# A nanobody against the VWFD domain of mouse zonadhesin

The starting design is a 112-residue nanobody with no reliably predicted placement on its target, the VWFD domain of mouse zonadhesin.

Target sequence: ERCTIFGDPYYLTFDGFTYHFLGRMNYYLIKTVDKLPRGIEPLIMEGRNKISPKGSSTLHEVTTIVYGYKIQLQEELVVLVNDEKVAVPYNPNEHLRVMLRAQRLLLVTDFEMVLDFDGKHSAVISLPTTYRGLTRGLCGNYDRDQSNELMLPSGVLTSNVHVFGNSWEVKAQHAF

Starting nanobody: EVQLVESGGGLVQAGGSLRLSCVASGIDVEEHFLAWYRQPPGNERDWVATIFEENTRYADSVKGRFTVSRDNAKNTLYLQMNSLEPEDTATYYCWDVQGSIWGQGTLVTVSS

Folding the sequences together gives this model.
Amino acid sequence: ERCTIFGDPYYLTFDGFTYHFLGRMNYYLIKTVDKLPRGIEPLIMEGRNKISPKGSSTLHEVTTIVYGYKIQLQEELVVLVNDEKVAVPYNPNEHLRVMLRAQRLLLVTDFEMVLDFDGKHSAVISLPTTYRGLTRGLCGNYDRDQSNELMLPSGVLTSNVHVFGNSWEVKAQHAF
Amino acid sequence: EVQLVESGGGLVQAGGSLRLSCVASGIDVEEHFLAWYRQPPGNERDWVATIFEENTRYADSVKGRFTVSRDNAKNTLYLQMNSLEPEDTATYYCWDVQGSIWGQGTLVTVSS
Repeated sequence: ERCTIFGDPYYLTFDGFTYHFLGRMNYYLIKTVDKLPRGIEPLIMEGRNKISPKGSSTLHEVTTIVYGYKIQLQEELVVLVNDEKVAVPYNPNEHLRVMLRAQRLLLVTDFEMVLDFDGKHSAVISLPTTYRGLTRGLCGNYDRDQSNELMLPSGVLTSNVHVFGNSWEVKAQHAF
Repeated sequence: EVQLVESGGGLVQAGGSLRLSCVASGIDVEEHFLAWYRQPPGNERDWVATIFEENTRYADSVKGRFTVSRDNAKNTLYLQMNSLEPEDTATYYCWDVQGSIWGQGTLVTVSS
């Protein structure tokens, strides 16, 4: 299944639900549940939005935390790994790789996760069905039920897209 | 401010064991995606092990010999290293993946 982020920005969840959320901050797109079945990789993906020159909000960066790596796919097709700019293709091990194809960045893992980012404002995230019911965040809970997509971190449902979206803001853990 | 301080490195003979510690301040180890990396002399840093929530993962080269764990009350991450080989010689770093914070490192030297 696929989660798509596009436009200003719209989110199309793993369950096929589409909504418009004008957030300007960093948000969890995907955060795996705390207790995972054996063999399922823990995964965090964050989407950082910013104000475009036209005054709308757009996706600027997708950060993936997987296998002990922090991989940032940024505007202008820039790639950071553990905060250092790297050349693409980047192949640190057998578990993940980053490549450039048709002016899009691809992060691919050995468990069939694919992140496709255009370096501008659009991303497509593919996850295998082994993650069904195991995700939270702006991409939804991946349970084939659109009626419960707007779920807060607490497990409470809302009909308010702004309440939902803001509840998934990545809070600064290093407040100074 | 966030700090990670590694300790427990030293000289050990092949086949021996060491336990590394990484004491954290400014973050809660139970809530963060944490990793051990190592840098062999003259080489790049290589991933060793990861812990997040109840999930642990290991590089193939250390699987079965190394164990990552944490003590939330002490806010400390551990790496238990058994059956050490000369190829394990490296400076070992703990890494808060989410916060982009590295420790200073602790040197492990495994003699043959």

All structures and binding verdicts are predictions rather than measurements, each verdict resting on the score of a modelled interface. Numbering is sequential along each chain and follows no antibody scheme. Substitutions are made in the best nanobody so far, called the working design, and judged against it.

## CDR2 and CDR3

What follows from E to Y at position 53 and Q to R at position 98, where neither original residue has dependable contacts?

The pair is superior by the score and gives the new working design. In CDR2, Y53 rests against target D34. In CDR3, R98 forms a salt bridge with target E46, lies against I65 and makes a backbone hydrogen bond to K70. Charge pairing plausibly helps, though neither substitution is tested alone.

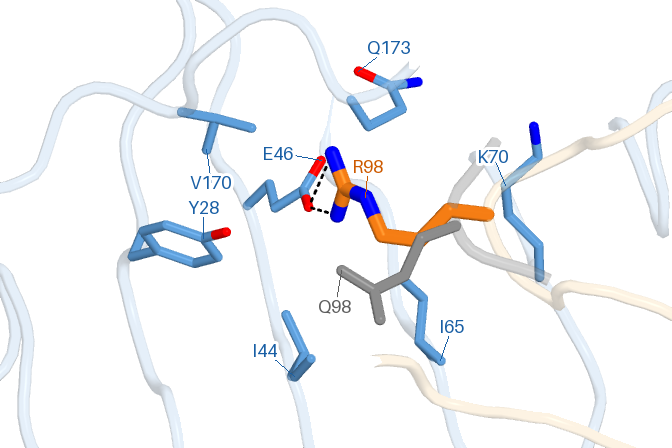
Q to R at position 98, with the old side chain gray, the new one orange and target residues, including E46, I65 and K70, blue. In every panel, a dashed line is a polar contact in that particular model; the text goes by what most predictions agree on, which may be fewer bonds.

Binder Y53 touches target D34, while binder S100 has no lasting partner. How do Y to F at position 53 and S to G at position 100 fare?

The score is about level, and the working design stays. F53 still meets target D34 and G100 grazes target K70 and D83, while binder N55 loses target D34 and L36. The hydroxyl at position 53 seems dispensable here.

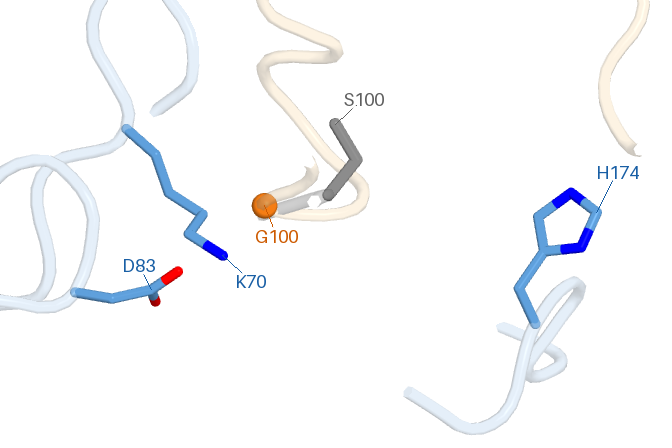
S to G at position 100, near target K70, D83 and H174.

What about Y to R at position 53, beside target D34, with R to Q at position 98, which contacts target E46, I65 and K70?

Far inferior by the score, this design is dropped. It has no reliable placement. Glutamine cannot keep the salt bridge, and arginine may pack poorly at position 53, so either could be responsible.

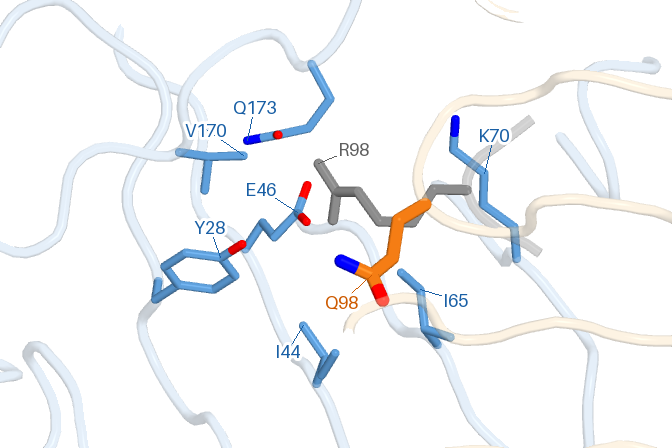
R to Q at position 98, near target E46, I65 and K70.

## CDR1, CDR2 and the surface around target P42

Binder N55 hydrogen-bonds to the backbone of target D34 and touches L36 and P42. What does N to Y at position 55 do?

It proves superior by the score and is kept. Y55 hydrogen-bonds to target E41 and lies against E41 and P42. Binder T50 shifts its hydrogen bond from the backbone of target G68 to that of Y67, and binder F52 leaves target I44. Tyrosine probably suits this loop by offering a ring to the proline and a hydroxyl to the glutamate.

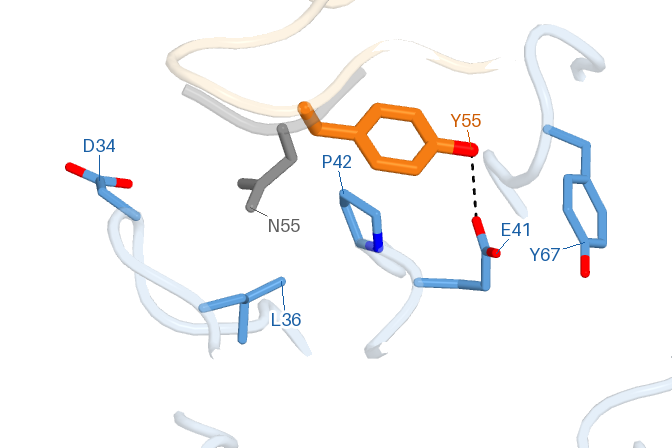
N to Y at position 55, near target D34, E41 and P42.

In CDR1, F33 sits against target P42, I44 and I65. How does F to W at position 33 compare?

Tryptophan is superior by the score and joins the working design. It retains those contacts, adds target V66 and hydrogen-bonds to the backbone of Y67. Binder Y37 and W47 gain packing on target G68 as binder T50 loses it; binder W47 gives up its bond to target Y67, and binder Y53 eases off target D34. The larger ring likely covers this hydrophobic patch more fully while supplying a hydrogen-bond donor.

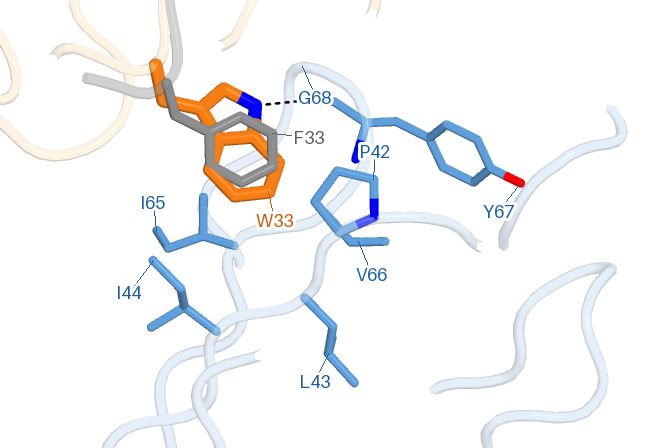
F to W at position 33, near target P42, I44, I65, V66 and Y67.

Binder Y55 now leans only on target P42. What comes of V replacing it, that is, Y to V at position 55?

The result is far inferior by the score and is discarded. No dependable pose remains, perhaps because short, branched valine cannot cover the proline as a ring does.

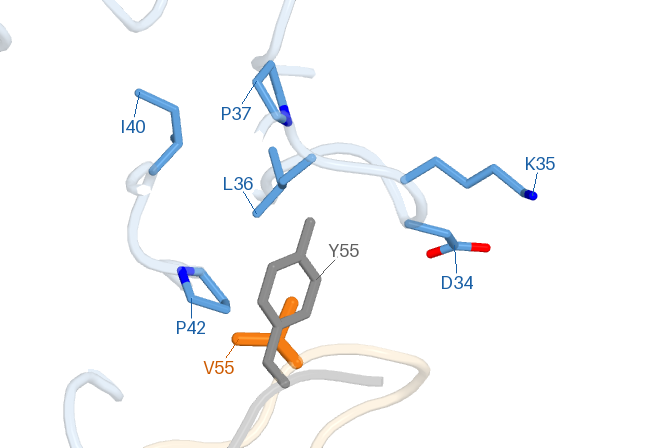
Y to V at position 55, near target D34, L36 and P42.

Binder Y58 just brushes target H95, and binder G99 has no consistent contact. What happens with Y to F at position 58 and G to D at position 99?

By the score, the pair is far inferior, so the working design stands. The placement becomes uncertain, which such sparse contacts do not explain. Aspartate might bring an unwelcome charge into CDR3, but its effect is not isolated.

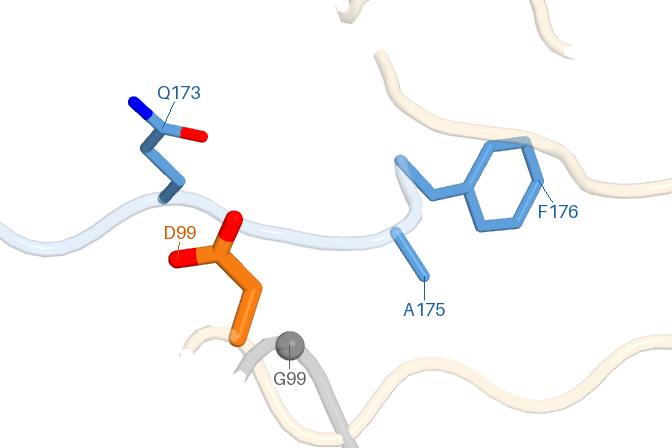
G to D at position 99, near target Q173, A175 and F176.

How does Y to K at position 55, replacing the ring against target P42, turn out?

Lysine is far inferior by the score and is not kept. The model finds no convincing pose, suggesting that a flexible positive chain cannot replace the ring, despite the acidic residues nearby.

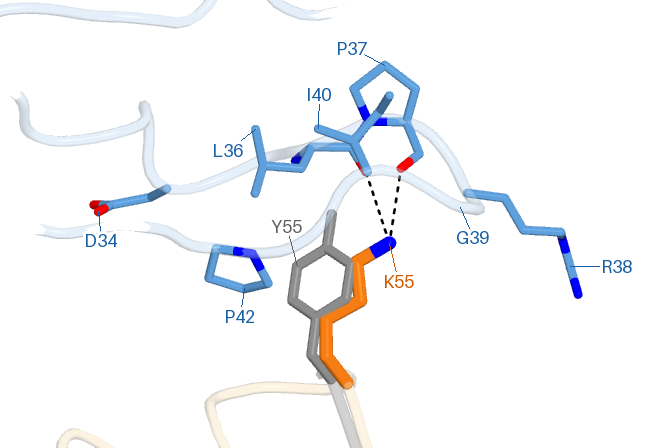
Y to K at position 55, near target D34, L36 and P42.

## Around target E41 and I65 to K70

Binder W33 contacts target P42, I44 and I65 through Y67, while binder V97 covers target I65 and G68 through K70. What results from W to M at position 33 with V to Y at position 97?

This design is far inferior by the score and is set aside. It lacks a reliable pose. Methionine may underfill the patch, tyrosine may crowd its neighbors, or both.

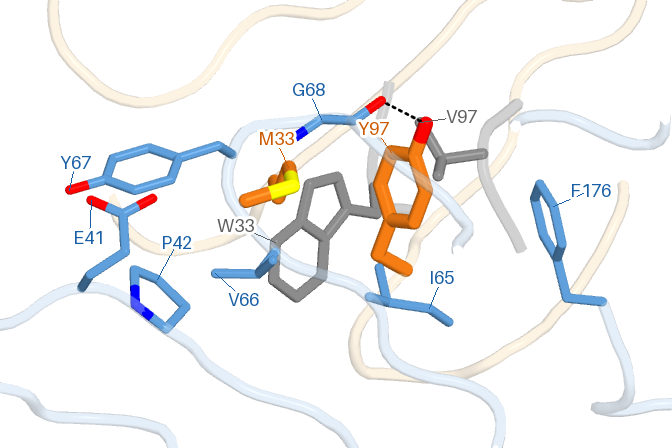
W to M at position 33 and V to Y at position 97, near target P42, I65 and G68.

Binder R57 forms a salt bridge with target E41 and rests on Y67; binder D96 grazes target F176. What do R to K at position 57 and D to Y at position 96 bring?

Together they are far inferior by the score, and neither is carried forward. K57 preserves both contacts, while Y96 finds no steady partner. Binder W33 loses its hydrogen bond to target Y67 as binder W47 gains one, and binder T50 replaces Y37 and W47 against target G68. Y96 may be disturbing the fit indirectly.

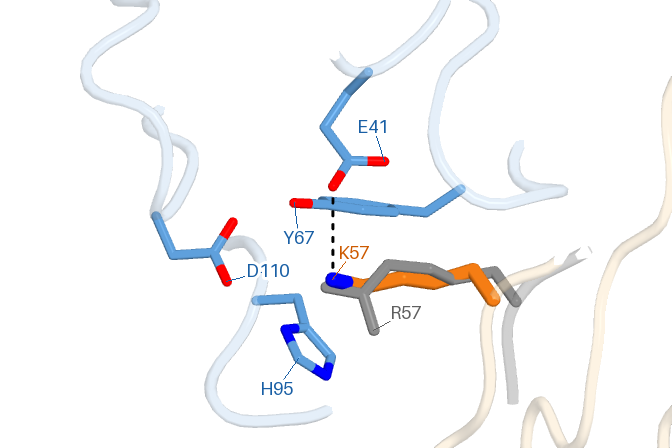
R to K at position 57, near target E41 and Y67.

What of Y to F at position 53, lightly touching target D34, with R to M at position 57, which contacts target E41 and Y67?

The working design stays, as this one is far inferior by the score. No trustworthy pose emerges. Since F53 is tolerated in an earlier design, losing the salt bridge is the likelier cause.

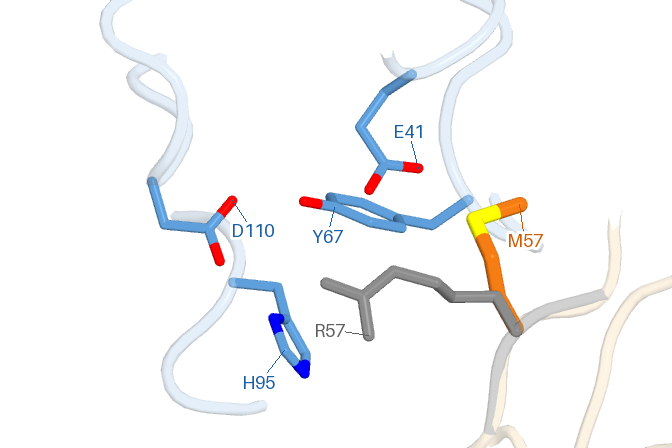
R to M at position 57, laid onto the earlier design's pose near target E41 and Y67.

## CDR2 and the surrounding loops

Where does Y to L at position 55, again beside target P42, leave the design?

It ends up far inferior by the score and is rejected. With leucine the placement is unreliable, so hydrophobicity alone appears insufficient here.

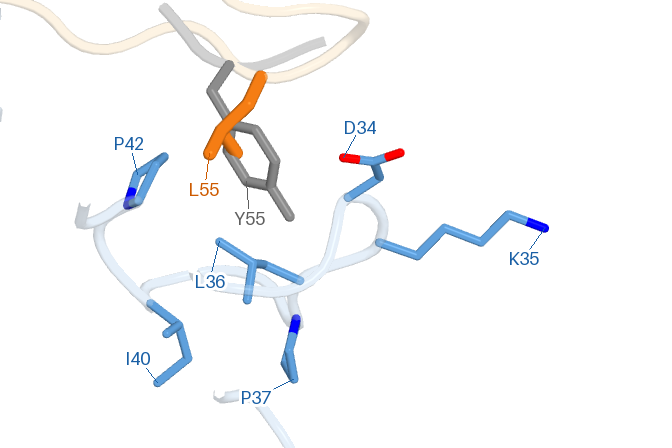
Y to L at position 55, near target L36, I40 and P42.

Binder H32 has no stable contact, and binder R57 engages target E41 and Y67. How do H to S at position 32 and R to K at position 57 perform?

The combination is superior by the score and becomes the working design. S32 has no stable contact either, and K57 keeps arginine's partners, so the contacts do not explain the gain. Lysine's acceptability here does cast further suspicion on the earlier Y96.

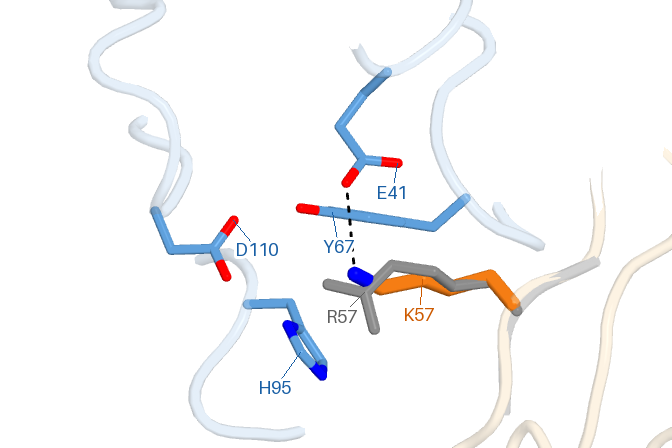
R to K at position 57, near target E41, Y67 and H95.

Binder F52 rests on target P42, and binder G99 now makes a backbone hydrogen bond to target K70. What follows F to Y at position 52 with G to N at position 99?

Superior by the score, the pair is carried forward. Y52 stays on target P42, and N99 meets target Q173. Binder Y53 packs against and hydrogen-bonds to target D34, while binder W95 loses a hydrogen bond to target N82. The added contacts may outweigh the losses, though neither substitution can be credited alone.

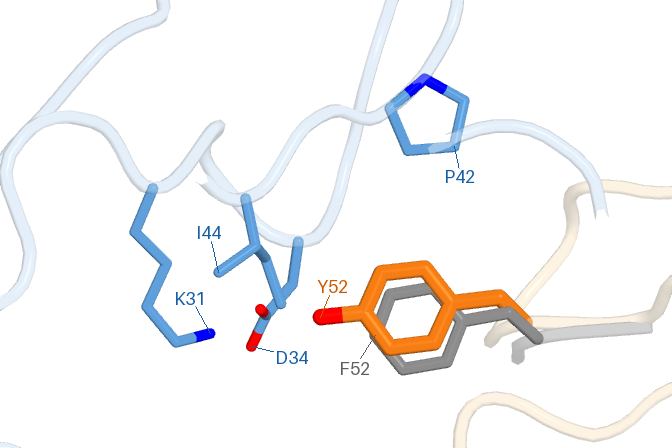
F to Y at position 52, near target K31, D34 and P42.

Binder Y52 and Y55 both touch target P42, with Y55 again contacting and hydrogen-bonding to target E41. What is the effect of Y to R at position 52 and Y to T at position 55?

The design is far inferior by the score and is dropped. Its pose is unresolved, plausibly because both rings beside the proline are gone.

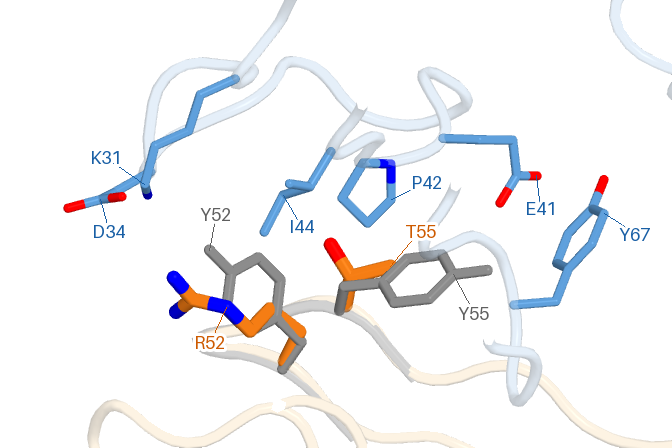
Y to R at position 52 and Y to T at position 55, laid onto the earlier design's pose near target E41 and P42.

Binder I27 has no regular partner, while binder Y53 touches and hydrogen-bonds to target D34. How do I to V at position 27 and Y to I at position 53 compare?

They are roughly equivalent by the score, leaving the working design unchanged. V27 remains without steady contact, and I53 keeps the packing without the hydrogen bond, suggesting that this bond adds little.

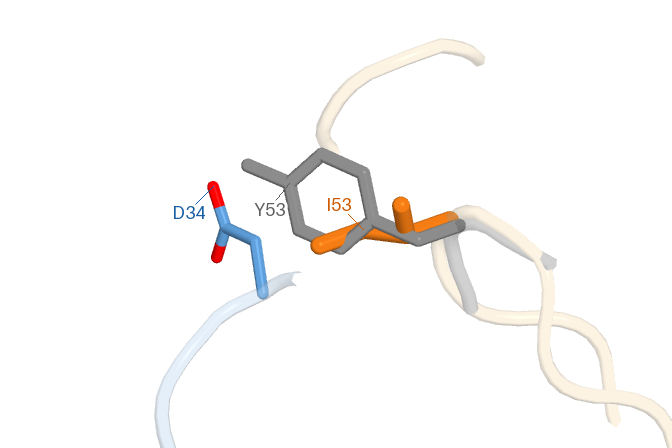
Y to I at position 53, beside target D34.

## The whole interface

The best design overall carries the substituted residues S32, W33, Y52, Y53, Y55, K57, R98 and N99. It is far superior to the start by the score, with a confidently predicted interface.

Final nanobody: EVQLVESGGGLVQAGGSLRLSCVASGIDVEESWLAWYRQPPGNERDWVATIYYEYTKYADSVKGRFTVSRDNAKNTLYLQMNSLEPEDTATYYCWDVRNSIWGQGTLVTVSS

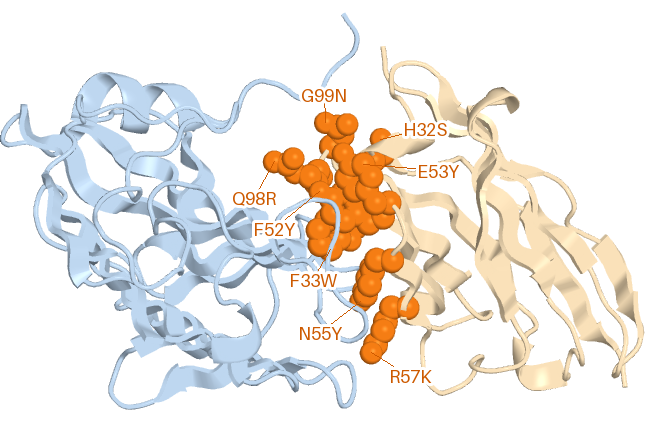
The final complex, with the target pale blue, the binder pale orange and side chains that differ from the start as orange spheres.

The predictions favor an aromatic center: tryptophan at binder position 33 over target P42, I44, I65 and V66, with tyrosine at 55 and a ring at 52 beside the same proline. They also favor positive partners for two target glutamates, lysine or arginine at 57 for E41 and arginine at 98 for E46. Binder Y37, W47, T50 and V97 cover the target turn around G68. Position 53 accepts tyrosine, phenylalanine or isoleucine.

The predictions argue most clearly against valine, leucine or lysine at 55. On the less direct evidence of paired substitutions, they also discourage removing either positive charge, losing the rings at 33 or 52, putting tyrosine at 96 or 97, and placing a charged residue at 53 or aspartate at 99.